Student: What is the target, and where is the site?

Tutor: It is a DUF503 domain-containing protein from Zooshikella, possibly just one domain of it. The site spans a helix, a strand edge and neighbouring loops. All structures and binding effects here are computed rather than measured, and may be mistaken.

Student: These are the sequences, with the nanobody binder numbered sequentially along its chain.

Target: MHIRLIIFSLQLPGCRSLKEKRQRMAGFKDKFGRLSNVAVTESDYHNSHDLAEWNAVIISKDKQTIERITSQIESGLTSMDVVITEVKSEWI

Starting binder: QVQLVESGGGLVQAGGSLRLSCAASGSTGGFRQSGWYRQAPGKQRELVAAIINSGRTFYADSVKGRFTLSRDNAKNTVYLQMNSLKPEDTAVYYCNVYSSRQYWGQGTQVTVSS

Structure prediction before any mutation:
């Protein structure tokens, strides 16, 4: 069984309010947190209108499945008008 | 491995222009995002401009209307055209690309004299 932790540091250029941040990030948790083998949570910058940090934990018997889900999360983020400023990952 | 080579920095008078280039080599097809950051002495690194794979571009408020980000996919090169330069633009400029991981250039100095 393989476990991957990924920490995404994000910037939301031109975002001026927490309401706007929520609108840009809408559906991220709903889309990826519904997967039975994925947990996501906002881990920092809750009161910042233009910064965010999100953690994802992915579990599978197959590393290839984890890599595919990672790629889907990355594509989801870049479709949401956010810039990925840093990514940290490790296998647990 | 992806390697990034920045060029085009230097010393320029206020009101002048520079064009930065960032050439990527290696497995470079399909970057999810590319862009430029800068860091002035004693300050935190800040995003200057980014382009995501949809082609949409983003700029820091301090550079909007003066800087233009562009990409040549055939050459795997990202450009930052910097016009109407101000002393406040003085910094080390870093190219950044993201695909399956982040890659950073080693930085190019831009100095804007009054």
């Amino acid at each position: 069984m393989h476990i991957r932790l990924i920490i995404f540091s994000l910037q939301l250029p031109g975002c001026r309010s927490l309401k706007e941040k929520r609108q840009r990030m809408a559906g991220f948790k709903d889309k990826f947190g519904r997967l039975s083998n994925v947990a996501v949570t906002e881990s920092d910058y809750h009161n910042s209108h233009d910064l965010a940090e999100w953690n994802a934990v992915i579990i599978s018997k197959d590393k290839q499945t984890i890599e595919r889900i990672t790629s889907q999360i990355e594509s989801g983020l870049t479709s949401m008008d956010v810039v990925i400023t840093e990514v940290k990952s490790e296998w647990i | 491995q992806v390697q990034l080579v920045e060029s085009g920095g230097g010393l320029v008078q206020a009101g002048g222009s520079l064009r930065l280039s960032c050439a990527a080599s290696g497995s470079t097809g399909g970057f999810r995002q590319s862009g430029w950051y800068r860091q002035a002495p004693g300050k935190q690194r800040e995003l200057v401009a980014a382009i995501i794979n949809s082609g949409r571009t983003f700029y820091a408020d301090s550079v909007k209307g003066r800087f233009t980000l562009s990409r040549d996919n055939a050459k795997n090169t990202v450009y930052l055209q910097m016009n109407s330069l101000k002393p406040e633009d003085t910094a080390v400029y870093y190219c950044n690309v993201y695909s399956s991981r982040q890659y950073w250039g080693q930085g190019t100095q831009v100095t804007v004299s009054s």

Each trial is compared with the template, the best design so far. Do binder mutations R32I, I52M and Y98T enhance predicted affinity?

Tutor: No, it is comparable. In CDR1, R32 gives up a salt bridge to target E74 and hydrogen bonds to S71 and S75, while I32 packs against E74 and T78. In CDR3, T98 loses tyrosine's bond to E74 and only grazes I84 and V87. CDR2 may compensate: M52 rests on T78 and V83, and binder N53 and S54 gain bonds to T78.

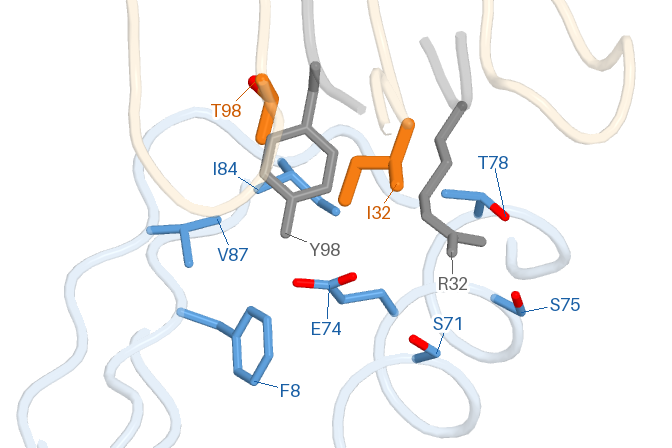
R32I and Y98T near target E74, T78 and I84, with old side chains gray, new ones orange and target residues blue. Dashes in these pictures mark polar contacts in a single prediction; some don't hold up in repeat predictions, and the text doesn't count them.

Student: Do Q33M, N53M and Q102E make it a weaker binder?

Tutor: Yes, far weaker in the prediction, with no reliable pose. Q33 in CDR1 and Q102 in CDR3 hydrogen-bond to the target backbone at I84 and T85, while N53 in CDR2 brushes T78. Methionine's side chain cannot replace Q33's bond, and E102 might repel target E86, but the effects cannot be separated.

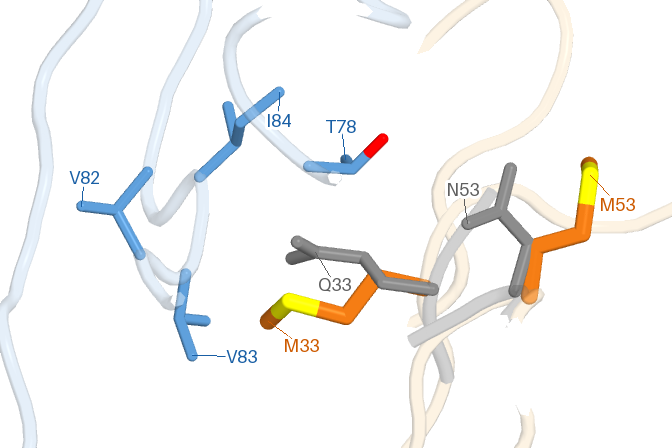
Q33M and N53M laid onto the template's pose, beside target T78, V83 and I84.

Student: Are R32Q, N53D and Q102F likely to harm binding?

Tutor: No, they are predicted to be neutral. Q32 loses arginine's salt bridge and hydrogen bonds, and D53 skims target T78 as asparagine does. F102 trades the T85 backbone bond for packing along I84, T85 and E86. Losses and gains may cancel.

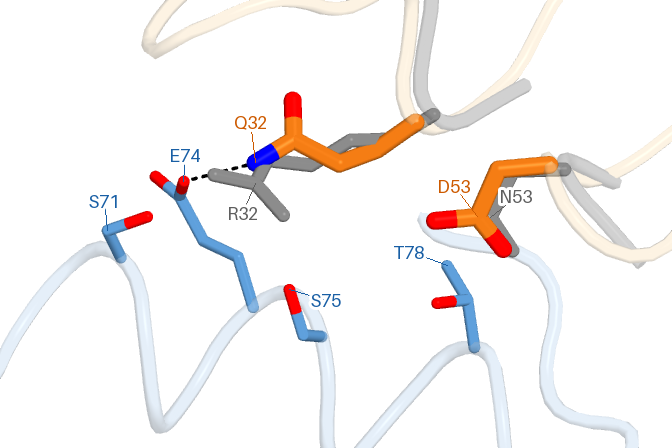
R32Q and N53D beside target S71, E74, S75 and T78.

Student: Do S100H and Q102F enhance affinity?

Tutor: Yes, predicted affinity rises, and this becomes the template. In CDR3, S100 hardly reaches target E74, whereas the longer histidine hydrogen-bonds to it. F102 again lies along I84, T85 and E86, offering the strand a broad nonpolar face. Either or both could be responsible.

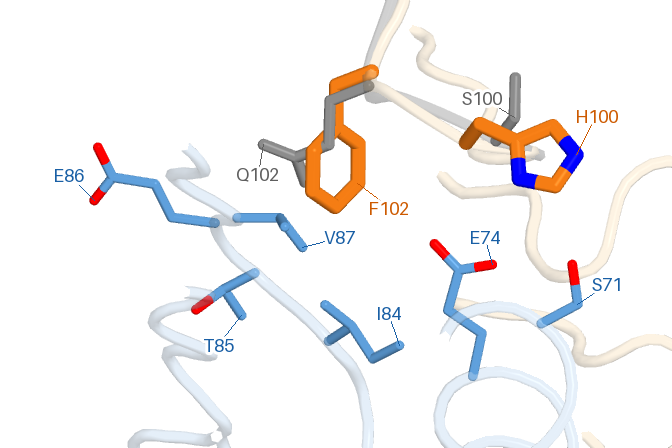
S100H and Q102F with target E74, I84, T85 and E86.

Student: Do T28S and F58Y weaken binding?

Tutor: Yes, the prediction is weaker. Position 28 in CDR1 makes no lasting target contact with either side chain. F58 in CDR2 sits against target P13, D81 and V83, and tyrosine keeps only P13.

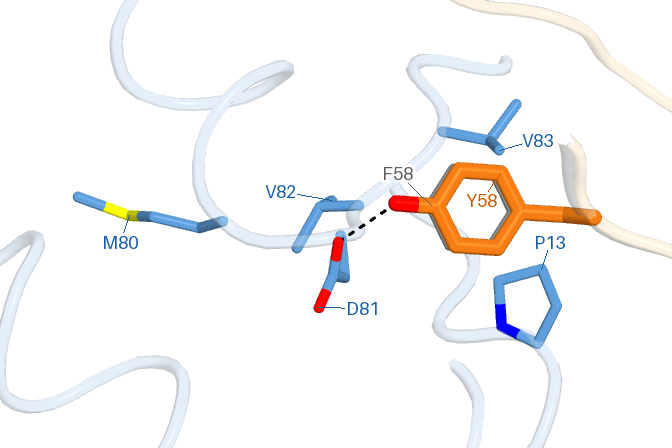
F58Y near target P13, D81 and V83.

Student: Is F58Y alone likely to be harmful?

Tutor: Yes, it is predicted to harm binding. The tyrosine touches target Q11, P13 and V83 but loses D81, which binder I52 picks up. The added hydroxyl may be awkward on this partly nonpolar patch.

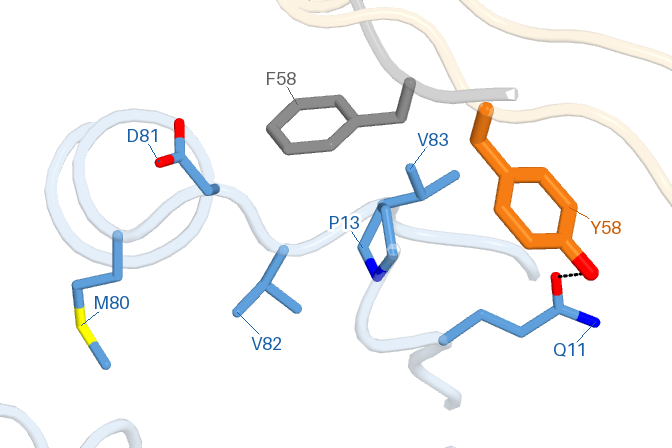
F58Y among target Q11, P13, D81 and V83.

Student: Do R32G, A50H and F102H enhance affinity?

Tutor: No, predicted affinity falls sharply, and no dependable pose emerges. Glycine removes the side chain that meets target E74 and T78. Histidine may crowd V83, where the small A50 of CDR2 fits, and it makes position 102 more polar. Any of these could contribute.

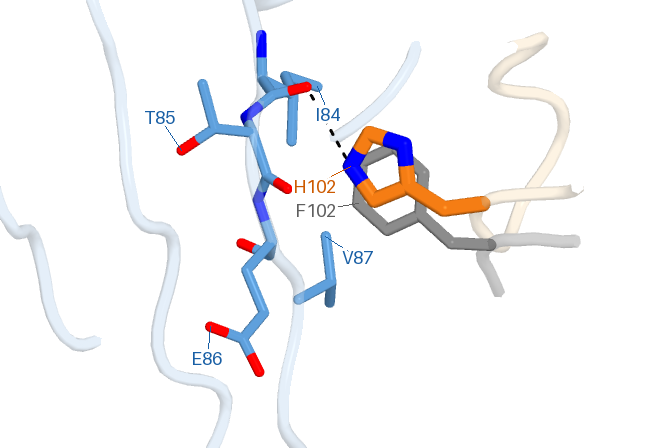
F102H beside target I84, T85 and E86.

Student: Do I52R, F58Y and F102L make a weaker binder?

Tutor: Yes, modelled binding is weaker. R52 improves on isoleucine's glancing contacts, packing on target T78 and V83 and bonding to the V82 backbone. However, Y58 keeps only P13, and L102 loses I84. Since F58Y is unfavorable alone, the others need not be to blame.

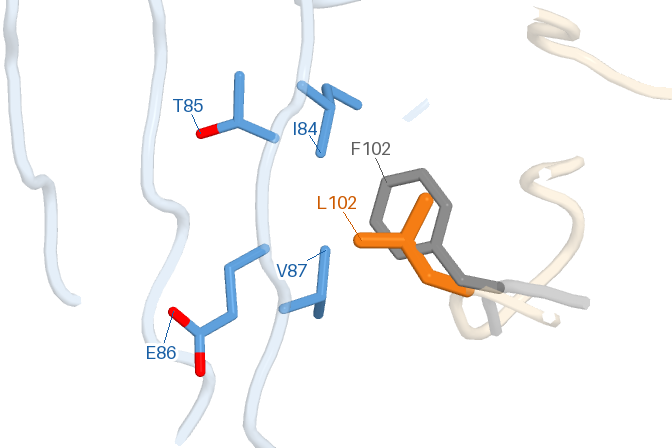
F102L against target I84, T85 and E86.

Student: Are N53Q, Y98N and H100N likely to be harmful?

Tutor: Yes, very harmful by prediction, leaving the pose uncertain. N53 only brushes target T78, but Y98 and H100 both bond to E74, and Y98 also covers I84 and V87. Shorter asparagines may fall short of these partners.

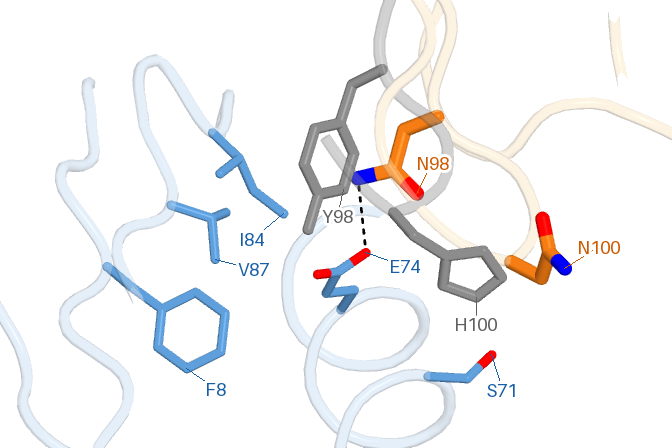
Y98N and H100N near target E74, I84 and V87.

Student: Does Y98N by itself enhance affinity?

Tutor: No, predicted affinity is greatly diminished, again without a trustworthy pose. Tyrosine offers a hydroxyl to target E74 and a ring to I84 and V87, and a small polar amide probably cannot do both jobs. The earlier T98 is tolerated, perhaps thanks to its methyl group or its accompanying mutations.

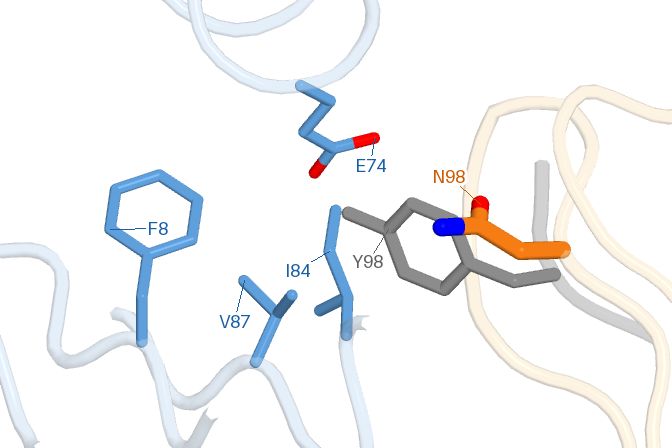
Y98N facing target F8, E74, I84 and V87.

Student: Does F102I weaken binding?

Tutor: No, predicted binding is about unchanged, so the template keeps phenylalanine. Isoleucine covers the same target residues, I84, T85 and E86, which suggests that nonpolar coverage matters here more than an aromatic ring.

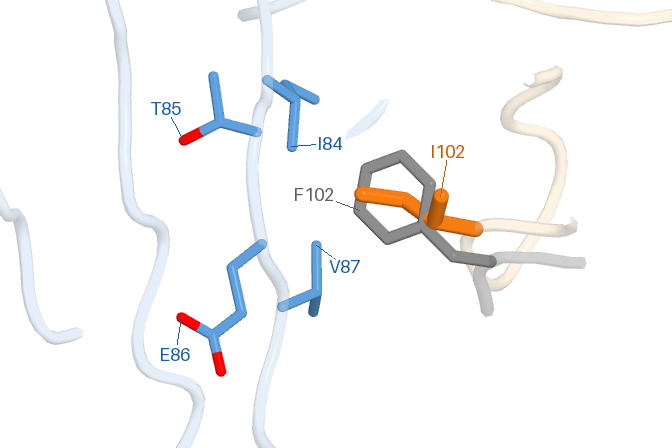
F102I along target I84, T85 and E86.

Student: Are Y98H, S99D and F102L likely to be harmful?

Tutor: Yes, they are predicted to be severely harmful. H98 retains the bond to target E74 but loses I84 and V87. D99 in CDR3 loses serine's faint touch on E74. Binder L102 and Q33 also leave I84, and R32 loses its salt bridge. New framework contacts, Y37 with T85 and L47 with P13, apparently cannot compensate.

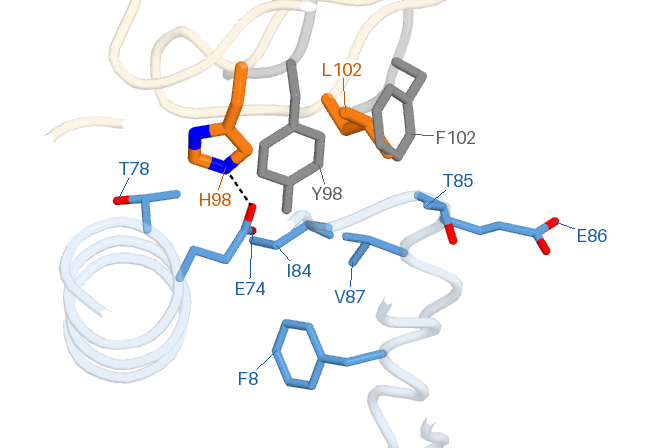
Y98H and F102L near target E74, I84, E86 and V87.

Student: Do G29T, R32D and I52N enhance affinity?

Tutor: Yes, predicted affinity is enhanced, and all three enter the template. Position 29 in CDR1 has no steady target contact before or after. D32 still packs on target T78 but replaces the E74 salt bridge with a nearby like charge, which hardly explains a gain. N52 turns a glancing contact into packing on T78 and a bond to its backbone. An amide suits the exposed backbone near a helix end, so it is a plausible contributor, though it is not tested alone.

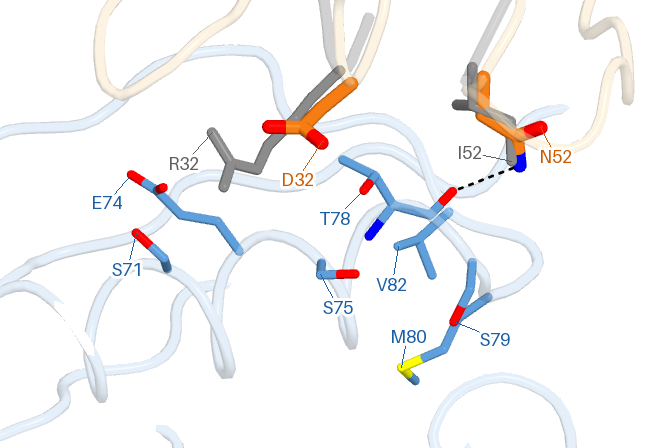
R32D and I52N beside target E74, T78 and M80.

Student: Does F58Y weaken binding on this template?

Tutor: Yes, it is again predicted to be weaker. Tyrosine keeps target P13, D81 and V83 and adds hydrogen bonds to D81 and the M80 backbone. Binder D32 also gains a bond to S75, and H100 packs on S71. These contacts do not explain the loss, though the new bonds may fail to repay the cost of stripping water from the hydroxyl.

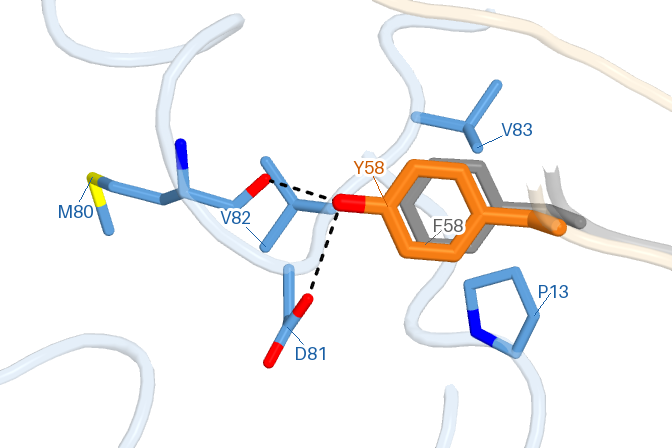
F58Y with target P13, M80, D81 and V83.

Student: Is S99Q likely to be harmful?

Tutor: No, it is predicted to be beneficial and joins the template. Neither side chain holds a steady target contact, so the contacts give no explanation. An effect on the shape of CDR3 is only a guess.

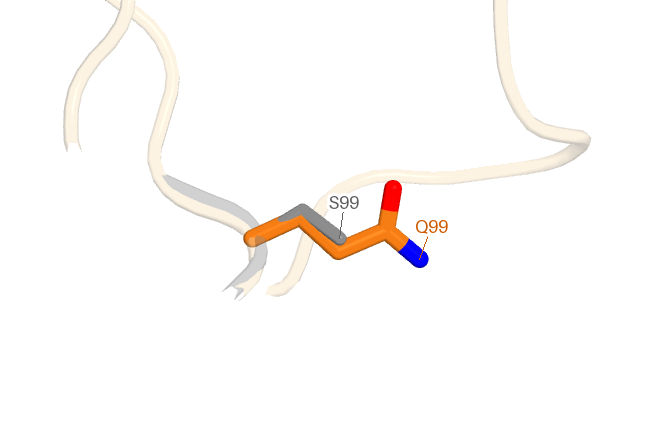
S99Q, with no target residue close enough to draw.

Student: Do R56T, Y98H and F102A enhance affinity?

Tutor: No, predicted affinity is diminished. In CDR2, T56 swaps arginine's salt bridge with target D81 for a hydrogen bond and touches P13. H98 keeps its E74 bond and I84 contact but loses V87, and A102 leaves the strand. The pose shifts: binder Y37 and N52 gain bonds to the target backbone, while L47 and A50 lose V83. Reduced nonpolar packing may be the cost.

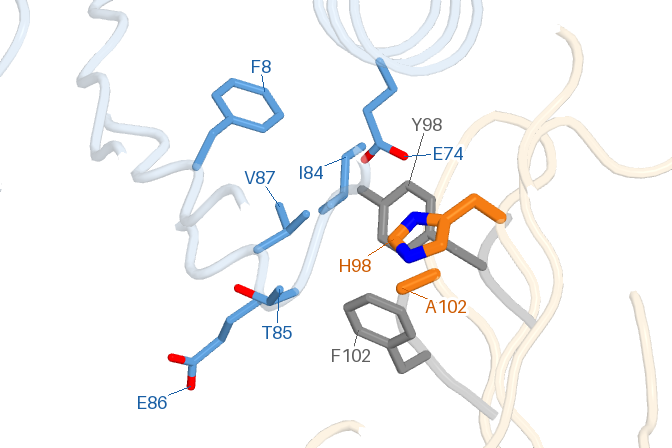
Y98H and F102A near target E74, I84, T85 and V87.

Student: Does Y59K make a weaker binder?

Tutor: Yes, the prediction is weaker. Both side chains at this CDR2 position only graze target P13. Binder N53, however, loses a backbone-to-backbone bond with T78 that it has in the template, so the effect may be indirect, through the loop's positioning.

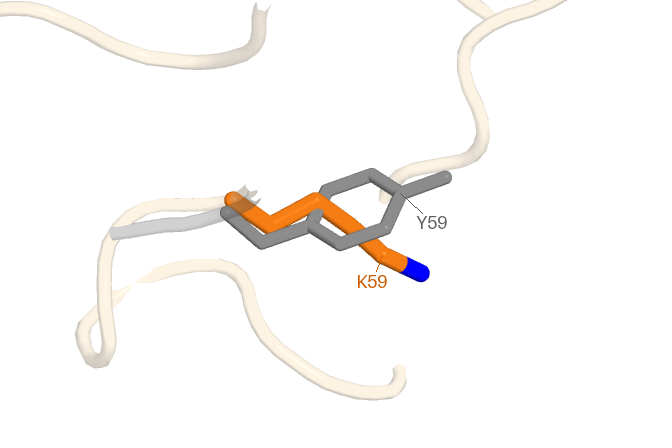
Y59K, with no target residue near enough to show.

Student: Are N52L, N53Y and Y98E likely to be harmful?

Tutor: Yes, strongly so in the prediction, with no convincing pose. In the template, N52 bonds to the target backbone at T78 and M80, and N53 bonds to T78 through both backbone and side chain. Leucine lacks the amide, tyrosine may be too bulky, and E98 would put a negative charge by E74. Their shares of the loss are unknown.

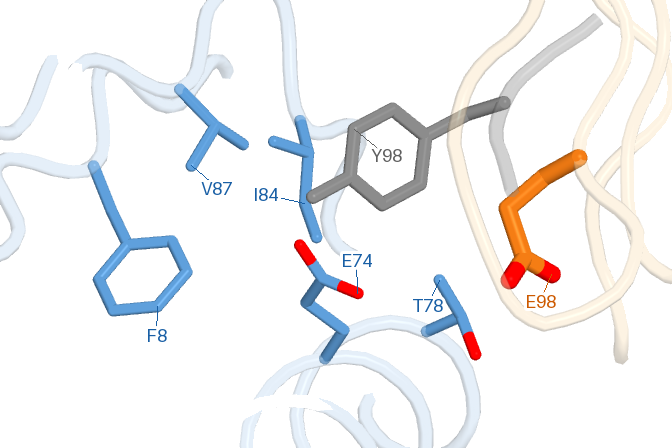
Y98E near target E74, I84 and V87.

Student: Which design is best overall?

Tutor: The one carrying G29T, R32D, I52N, S99Q, S100H and Q102F. It is predicted to bind far better than the start, with a confidently modelled interface.

Final binder: QVQLVESGGGLVQAGGSLRLSCAASGSTTGFDQSGWYRQAPGKQRELVAAINNSGRTFYADSVKGRFTLSRDNAKNTVYLQMNSLKPEDTAVYYCNVYQHRFYWGQGTQVTVSS

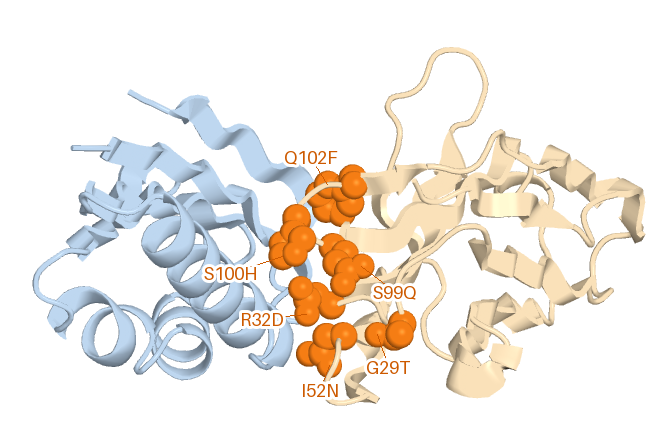
The final complex, with the target pale blue, the binder pale orange and the mutated side chains as orange spheres.

Student: What does this target want from a binder?

Tutor: The predictions favor nonpolar cover on the strand, with polar bonds to the helix and loops. Binder Y98 links target E74 with I84 and V87, and phenylalanine or isoleucine at 102 covers I84 through E86. F58, the small A50 and framework L47 gather around V83, while Q33 bonds to the I84 backbone.

At the helix, the favored design has asparagines at 52 and 53 bonding around T78, and H100 bonding to E74. Binder R56 and framework D61 form salt bridges with target D81 and R16, although neither is tested alone. Position 32 accepts varied side chains in combination with other mutations, so its salt bridge appears dispensable.

Away from direct contact, the predictions favor glutamine over serine at 99 and tyrosine over lysine at 59. They argue against tyrosine at 58, even when it adds hydrogen bonds, against asparagine at 98, and against combinations that strip packing from both 98 and 102.